Designing a nanobody against Oikopleura dioica enoyl-CoA hydratase

A strand with free backbone groups needs hydrogen-bond partners, but the hydrophobic and acidic side chains around it make demands of their own. That was the problem posed by this site on enoyl-CoA hydratase from Oikopleura dioica. All structures and effects described here came from computational prediction, with nothing measured.

Target sequence: MNTTTYGAGEVDQALQKISGDEDLTVAAITGTGKYFTSGNDMGDGMKRMMAQNTKTFAALVDTLIDFEKPLAALVNGPAIGIGVTILPHADFVWSSDDATFRTPFTQIGLVPEACSSYLLPQILGSSNANEILLFGTTFTAQELQKLGLVSRIFEKEGFLNASMEALASLSVLPPQSMGLGKSLIKSEKVREILHQNECEVLSTRYTSDEVIEAVMRFNSRK

Starting nanobody: QVQLQESGGGLVQAGSSLRLACAATGSTFGILSMGWYRQAPGKQRGMVAIISSDGKTNYADSVKGRFTISRDNAKNTVYLQMNSLKPEDTATYYCHAGYSLTLPSFFLLLVYWGQGTQVTVSS

The two are predicted to dock like this:
């Protein structure tokens, strides 16, 4: 089975390509269907797939750290795994009112990714971060707005049109000031934690009994 | 490399009509929406009219019934027909385009603006 990184590699490549486009004023990422991300991960070749996913997600996060243009995340539906842990790397997060957010890392024998082990406790506080990262608790858009991960909520119906209209009003700002301001806000500690902490721990998980058992459970649920 | 080129602005008397055009070039991305915003001196840029790829339109209350937006998808061009112009319509009018790039599982949405065209309505 050939698996993808939920489109993360393609997002990374597209962001790198448009990064130098002087006329681009704002970019946004949103899901193509019912989900923002589905979190589906197919089991065959799991060790190789997990190693490749880790490299791809790390490359995406490095690209996001360096991305100078305004970037929004428009969460149009359920966000799972990387769909949640990538959100702090956007400049802001807007959500449909029915979106849900979950990171089932422990349930599949893995650990947090995309620097979420550092970023989510800072945004959500320890108790909420541990619930989502360690225990896989599902949060609502309204709960995450109260906690500061989501800044605006839109009605599900017409979400794309309403959010695009709101984005247009933000895109008239001076671009050099925007890029320099983002550079001052972003922390180089994120890159260190990603490459030195999370990736090293994840590399120990691919051969663990817990991951192997999770793969067996996935393959048995036909 | 995306370019939005506006045309059709000018100086007219109140009660007159103008037609603005904006042509989009330089991209293979899908165009989701095109439209017009305007900015008067000392004001923030505000929406005038937007038209989506499926033809749905949205207008600011201040222009409903007077302005009509239309789109020629073959030419990637949006038009704004402005009738019964008032001095309050005096502004720089900016073409706006929202593009999509379809990726596995995601859209990457991209927002571009034109350089603007001046519309001045004298009393």
């Amino acid at each position: 089975m050939n698996t993808t990184t939920y489109g993360a590699g393609e997002v990374d490549q597209a962001l790198q390509k448009i990064s130098g486009d002087e006329d681009l004023t704002v970019a946004a990422i949103t899901g193509t269907g019912k989900y923002f991300t589905s979190g589906n991960d197919m089991g065959d070749g799991m060790k190789r797939m997990m190693a490749q996913n880790t490299k791809t997600f790390a490359a995406l996060v490095d690209t996001l750290i360096d991305f100078e243009k305004p970037l929004a995340a428009l969460v149009n539906g359920p966000a799972i795994g990387i769909g949640v842990t990538i959100l702090p790397h956007a400049d802001f997060v807007w959500s449909s009112d029915d979106a849900t957010f979950r990171t089932p890392f422990t349930q599949i024998g893995l650990v947090p990714e995309a620097c979420s082990s550092y970023l989510l406790p800072q945004i959500l506080g320890s108790s909420n971060a541990n619930e989502i990262l360690l225990f896989g608790t599902t949060f609502t858009a309204q709960e995450l707005q109260k906690l500061g991960l989501v800044s605006r909520i839109f009605e599900k119906e017409g979400f794309l049109n309403a959010s695009m209209e709101a984005l247009a009003s933000l895109s008239v700002l001076p671009p050099q000031s925007m890029g320099l301001g983002k550079s001052l806000i972003k922390s180089e500690k994120v890159r260190e934690i990603l490459h030195q902490n999370e990736c090293e721990v994840l590399s120990t998980r691919y051969t663990s009994d817990e991951v192997i058992e999770a793969v067996m459970r996935f393959n048995s649920r036909k | 490399q995306v370019q939005l080129q506006e045309s059709g602005g000018g100086l007219v008397q109140a009660g007159s009509s103008l037609r603005l055009a904006c042509a989009a070039t330089g991209s293979t991305f899908g165009i989701l929406s095109m439209g017009w915003y305007r900015q008067a001196p000392g004001k923030q840029r505000g929406m005038v009219a937007i038209i989506s790829s499926d033809g749905k339109t949205n207008y600011a209350d201040s222009v409903k019934g007077r302005f009509t937006i239309s789109r020629d998808n073959a030419k990637n061009t949006v038009y704004l027909q402005m009738n019964s112009l008032k001095p309050e319509d005096t502004a720089t009018y900016y073409c706006h385009a929202g593009y999509s790039l379809t990726l596995p599982s995601f859209f990457l949405l991209l927002v571009y603006w034109g350089q603007g065209t001046q519309v001045t309505v004298s009393s």

Numbering is sequential along each chain and follows no antibody scheme. In the starting model, the binder's CDR3 loop ran along the target strand, with Phe107, Leu109 and Val111 pairing with its backbone. The alternating residues Phe106, Leu108 and Leu110 met hydrophobic target side chains, while the binder's framework rested near target Ala168 and Val172.

The first candidate combined Leu103Ala and Val111Asn, and it ranked far worse than the start. Leu103 had rested on target Glu10 and Val11, and Val111 had paired with the backbone of target Thr25 and Val26. The variant could not be placed reliably, so lost hydrophobic contact was only a possible explanation.

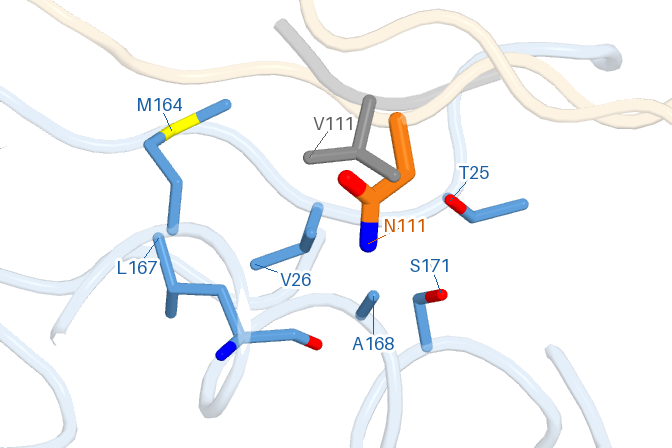
Val111Asn is overlaid on the earlier pose near target Thr25 and Val26, with the old side chain gray, the new one orange and target residues blue. Only one of the repeated predictions is pictured each time, with dashes for its possible hydrogen bonds; some don't hold up in repeat predictions, and the text doesn't count them.

With Leu103Lys and Tyr112Lys, predicted affinity fell. Lys103 only grazed target Glu10 and left Val11. Lys112 formed a salt bridge with target Asp23 but gave up the tyrosine's hydrogen bond to Asp21 and contact with Leu24. Complementary charge apparently did not repay the lost packing.

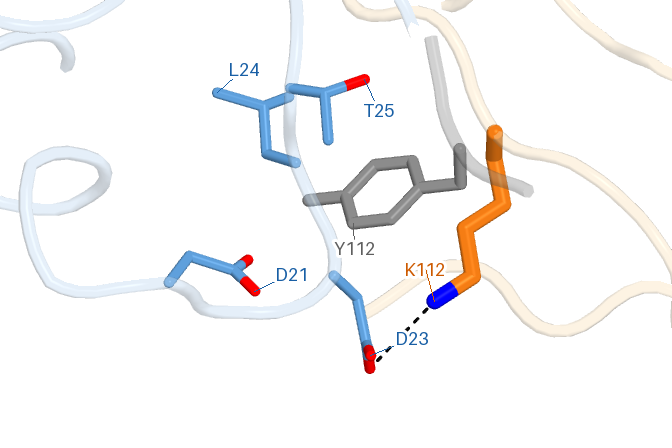
Tyr112Lys is shown beside target Asp21, Asp23 and Leu24.

Pro104Gly left the ranking about the same. Proline had leaned on target Glu10, whereas glycine brushed Tyr6, Gly7 and Thr32. Binder Ser105 gained backbone hydrogen bonding with target Tyr6, perhaps offsetting the loss. The start remained the best design so far.

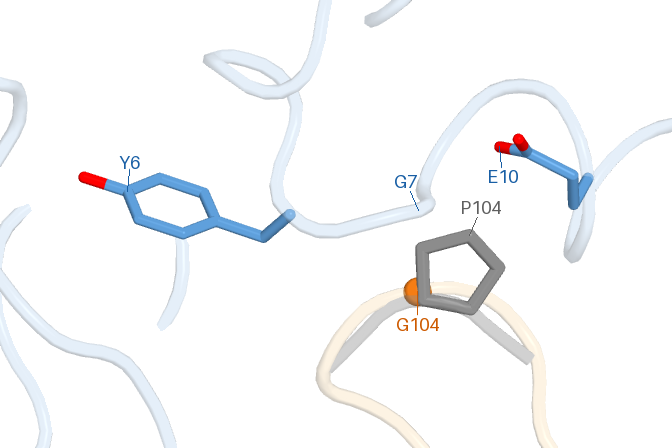
Pro104Gly is shown near target Tyr6, Gly7 and Glu10.

The pair Phe106Arg and Tyr112Glu was disfavored by the calculation. Arg106 hydrogen-bonded to the backbone of target Phe36 but lost the ring's packing against Ile29 and Thr37. Glu112 lost the bond to target Asp21 and put a negative charge beside Asp23. Poorer packing and repulsion could each have contributed.

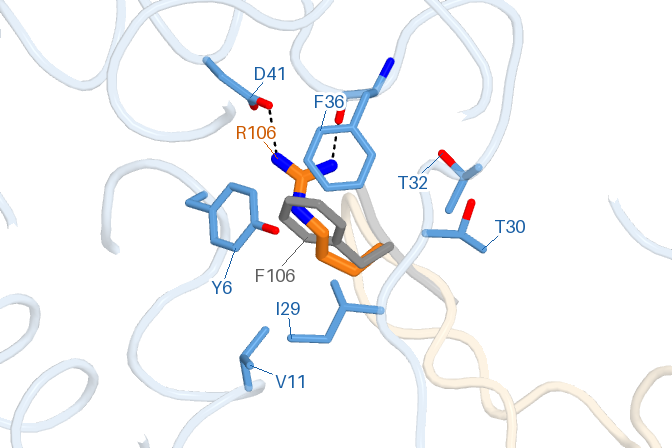
Phe106Arg is shown among target Tyr6, Val11, Ile29 and Phe36.

Ser52Phe with Leu109Tyr raised predicted affinity. In CDR2, Ser52 had lacked a steady partner, but phenylalanine reached Asn161 and Met164 on a target helix, and binder Asp54 gained a hydrogen bond to that asparagine. Tyr109 kept the backbone bond to target Ala28 and lay against Met164 and Leu167. Fuller coverage of the helix probably helped, though neither substitution was tested alone. Both were carried forward.

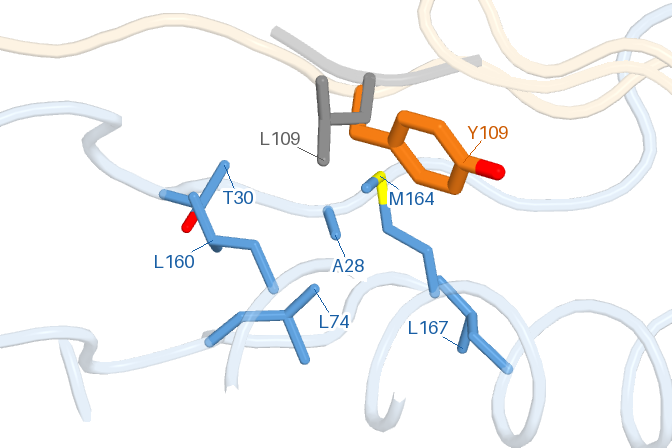
Leu109Tyr is shown with target Ala28, Met164 and Leu167.

Adding Leu108His and Leu110Ile made the design rank far worse. Leu108 had touched target Leu15 and Ile29, and Leu110 had sat among target Ile18, Leu24 and Ala27. A polar ring or a differently branched side chain might fit this greasy surface poorly, but no dependable pose emerged to show it.

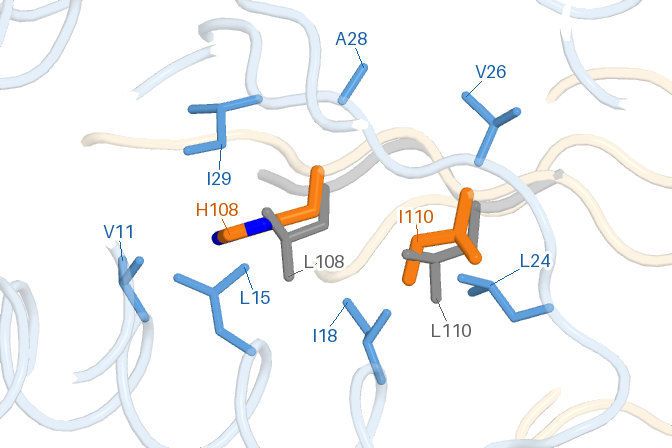
Leu108His and Leu110Ile are shown near target Leu15, Ile18, Leu24 and Ile29.

Leu32Ile and Phe52Thr together were expected to hurt. Binder Leu32, in CDR1, and Phe52 had both touched target Met164, and neither replacement held a steady contact. Hydrogen bonds to target Asn161 and Glu165 also disappeared, suggesting a looser hold on the helix.

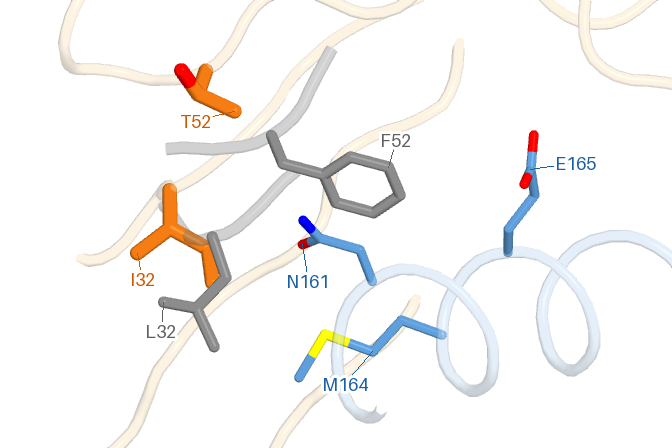
Phe52Thr and Leu32Ile are shown beside target Asn161, Met164 and Glu165.

For Ile50Tyr with Asn58Trp, predicted affinity fell sharply. Asn58 had hydrogen-bonded to target Glu165, whereas tryptophan found no stable partner. Position 50 merely exchanged a glancing contact with target Glu165 for one with Ala168. Binder Phe52 also left target Met164, so the larger rings may have displaced CDR2.

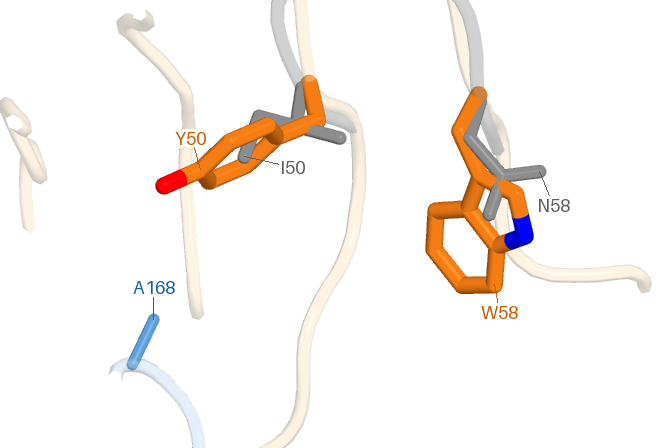
Asn58Trp and Ile50Tyr are shown near target Ala168, with the old binder overlaid on the new pose.

A candidate carrying Leu103Lys and Tyr112Arg ranked worse. Leu103 had covered target Glu10, Val11 and Ala14, while lysine again hardly reached Glu10. Arg112 made a salt bridge with target Asp21 but lost Leu24. Because both basic replacements at 112 came with Leu103Lys, their own effects remained unknown.

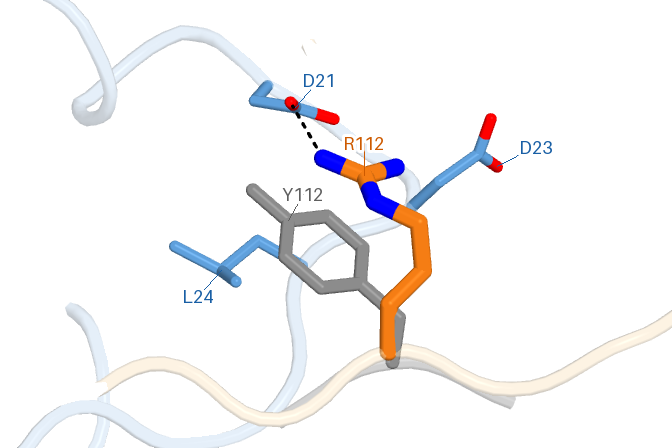
Tyr112Arg is shown with target Asp21, Asp23 and Leu24.

Pro104Thr and Phe106Trp were favored by the calculation. Threonine offers a hydroxyl and a backbone NH that proline lacks, and it hydrogen-bonded to target Glu10 where proline had only packed. Trp106 retained target Ile29, Thr37 and Ile86, added Val11 and Thr30, and bonded to the backbone of Phe36. Adding polar bonds while keeping a large ring plausibly explained the gain. The pair joined the best design so far.

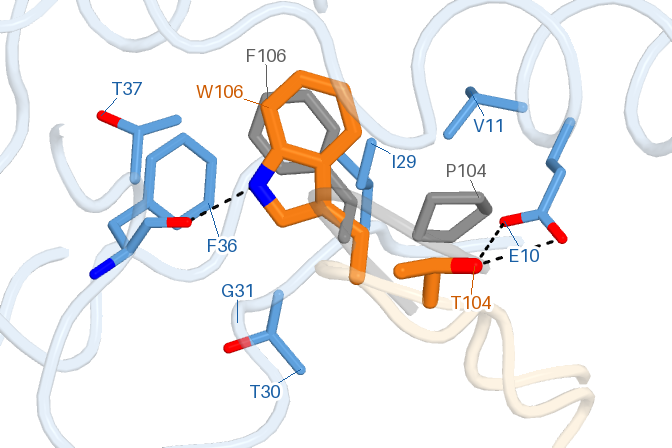
Phe106Trp and Pro104Thr are shown among target Glu10, Val11, Ile29 and Phe36.

Leu103Lys with Leu108Ser brought a large fall in predicted affinity. Lys103 had no steady contact, and Ser108 only skimmed target Ala14 and Ala28, where leucine had packed against Ala14 and Ile29. Binder Thr104 also lost its bonds to target Glu10. The leucines may have held this stretch of loop in place.

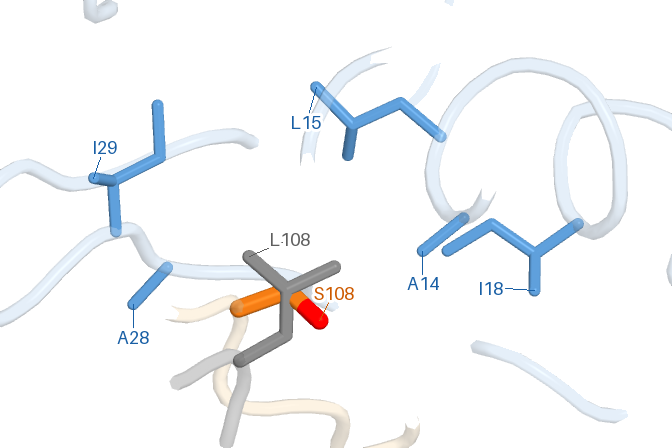
Leu108Ser is shown near target Ala14, Ala28 and Ile29.

Leu103Tyr and Leu110Phe were strongly disfavored. Tyr103 kept its neighbors and added a hydrogen bond to the backbone of target Glu10, while Phe110 kept target Ile18 and Leu24 but lost Ala27. Binder Thr104 lost its bonds to Glu10, and binder Leu108 left target Ala14. Extra bulk may have shifted the loop, though the contacts did not fully explain so large a drop.

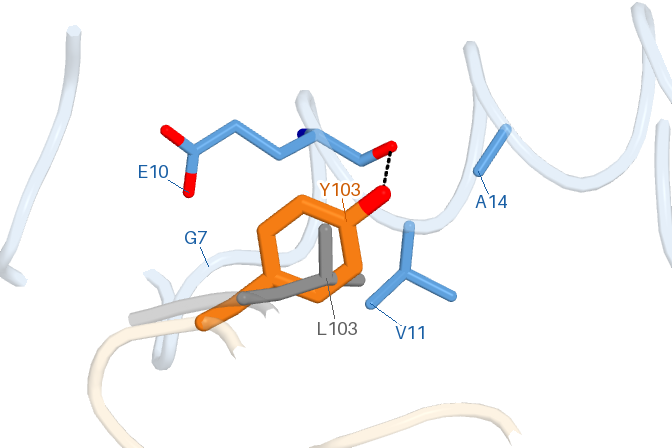
Leu103Tyr is shown beside target Glu10, Val11 and Ala14.

The reversion Tyr109Leu, combined with Leu110Lys, ranked far worse. Leu109 resumed its original contacts with target Ala28, Thr30 and Met164. Lys110 retained target Leu24 but lost Ile18 and Ala27. A charge in this hydrophobic patch was a likely cost, although removing the tyrosine may have added to it.

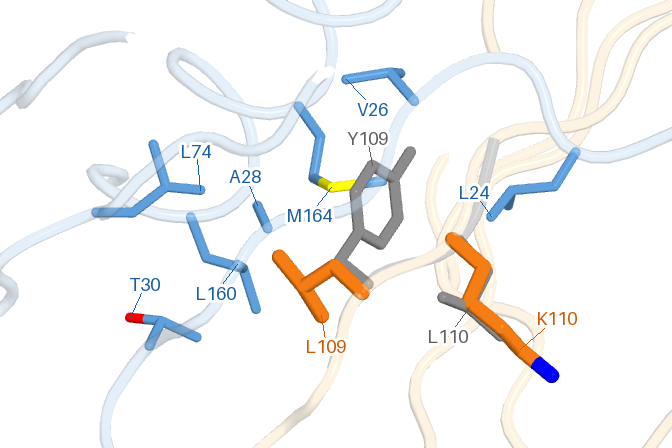
Tyr109Leu and Leu110Lys are shown with target Leu24, Ala28, Thr30 and Met164.

With Phe107Thr alone, predicted affinity rose. The ring had lain across target Thr30 and Thr32. Threonine preserved the backbone pairing with Thr30 and hydrogen-bonded to Thr32, which also gained bonds involving binder Leu103 and Trp106. A small hydroxyl side chain seemed to suit this polar spot better, and the substitution was kept.

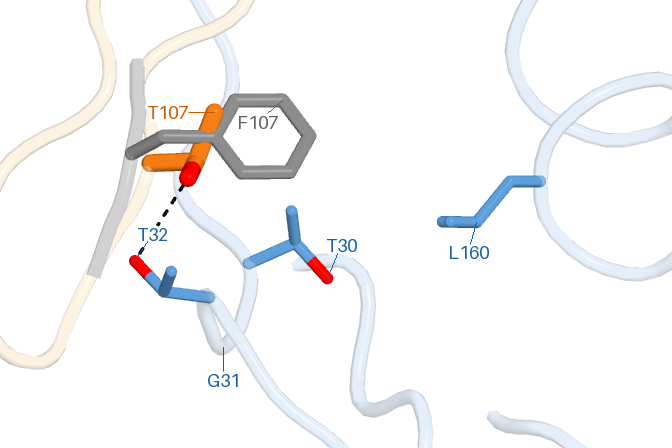
Phe107Thr is shown against target Thr30, Gly31 and Thr32.

Phe52Ser and Trp106Leu were expected to hurt greatly. Ser52 gave up target Asn161 and Met164, and binder Tyr37 and Ile50 lost contacts along the same helix. Leu106 still touched target Val11 and Ile29 but lost Thr37, Ile86 and the bond to Phe36. Shrinking both rings probably weakened separate parts of the modelled interface at once.

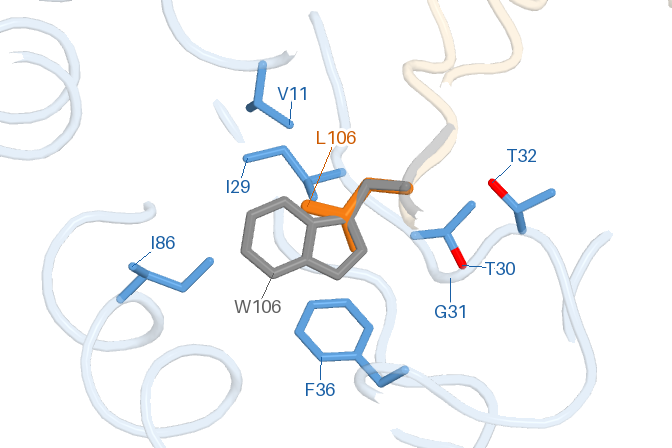
Trp106Leu is shown among target Val11, Ile29, Phe36 and Ile86.

His96Trp left predicted affinity essentially unchanged. Either ring rested on target Ala168, so the larger one apparently had little to add despite small contact shifts elsewhere. It was not carried forward.

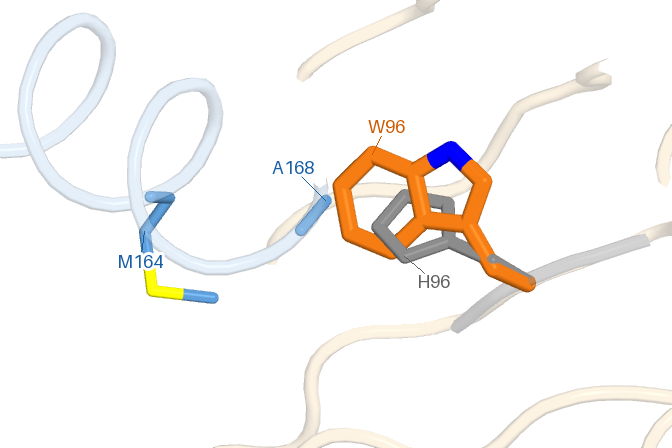
His96Trp is shown near target Met164 and Ala168.

The best design overall carried Ser52Phe, Pro104Thr, Phe106Trp, Phe107Thr and Leu109Tyr. It ranked far better than the start, and its interface was predicted with confidence.

Final nanobody: QVQLQESGGGLVQAGSSLRLACAATGSTFGILSMGWYRQAPGKQRGMVAIIFSDGKTNYADSVKGRFTISRDNAKNTVYLQMNSLKPEDTATYYCHAGYSLTLTSWTLYLVYWGQGTQVTVSS

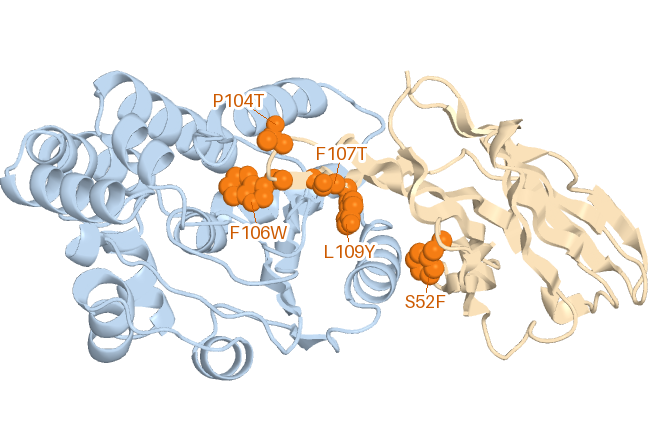
The final complex is shown with the target pale blue, the binder pale orange and the side chains that differ from the start as orange spheres.

For this target, the predictions favored a CDR3 that paired with the target strand through the backbone of binder positions 107, 109 and 111, with each side chain matched to its surroundings. That meant tryptophan at 106 for packing and hydrogen bonding, leucines at 103, 108 and 110, and threonines at 104 and 107 facing target Glu10 and Thr32. Aromatic residues at binder positions 52 and 109 covered target Met164, while binder Asp54 and Asn58 bonded to the same helix, and binder Tyr112 combined packing with a bond to target Asp21. Among the gains, only that of Phe107Thr could be assigned to a single substitution.

The calculation disfavored candidates that replaced those leucines, even with other hydrophobic residues, as well as those that removed the rings at 52 and 106, put large rings at 50 and 58, or placed a charge at 112. These warnings all came from paired substitutions. Taken together, they suggested keeping close hydrophobic packing and adding hydrogen bonds around it, and avoiding salt bridges that come at its expense.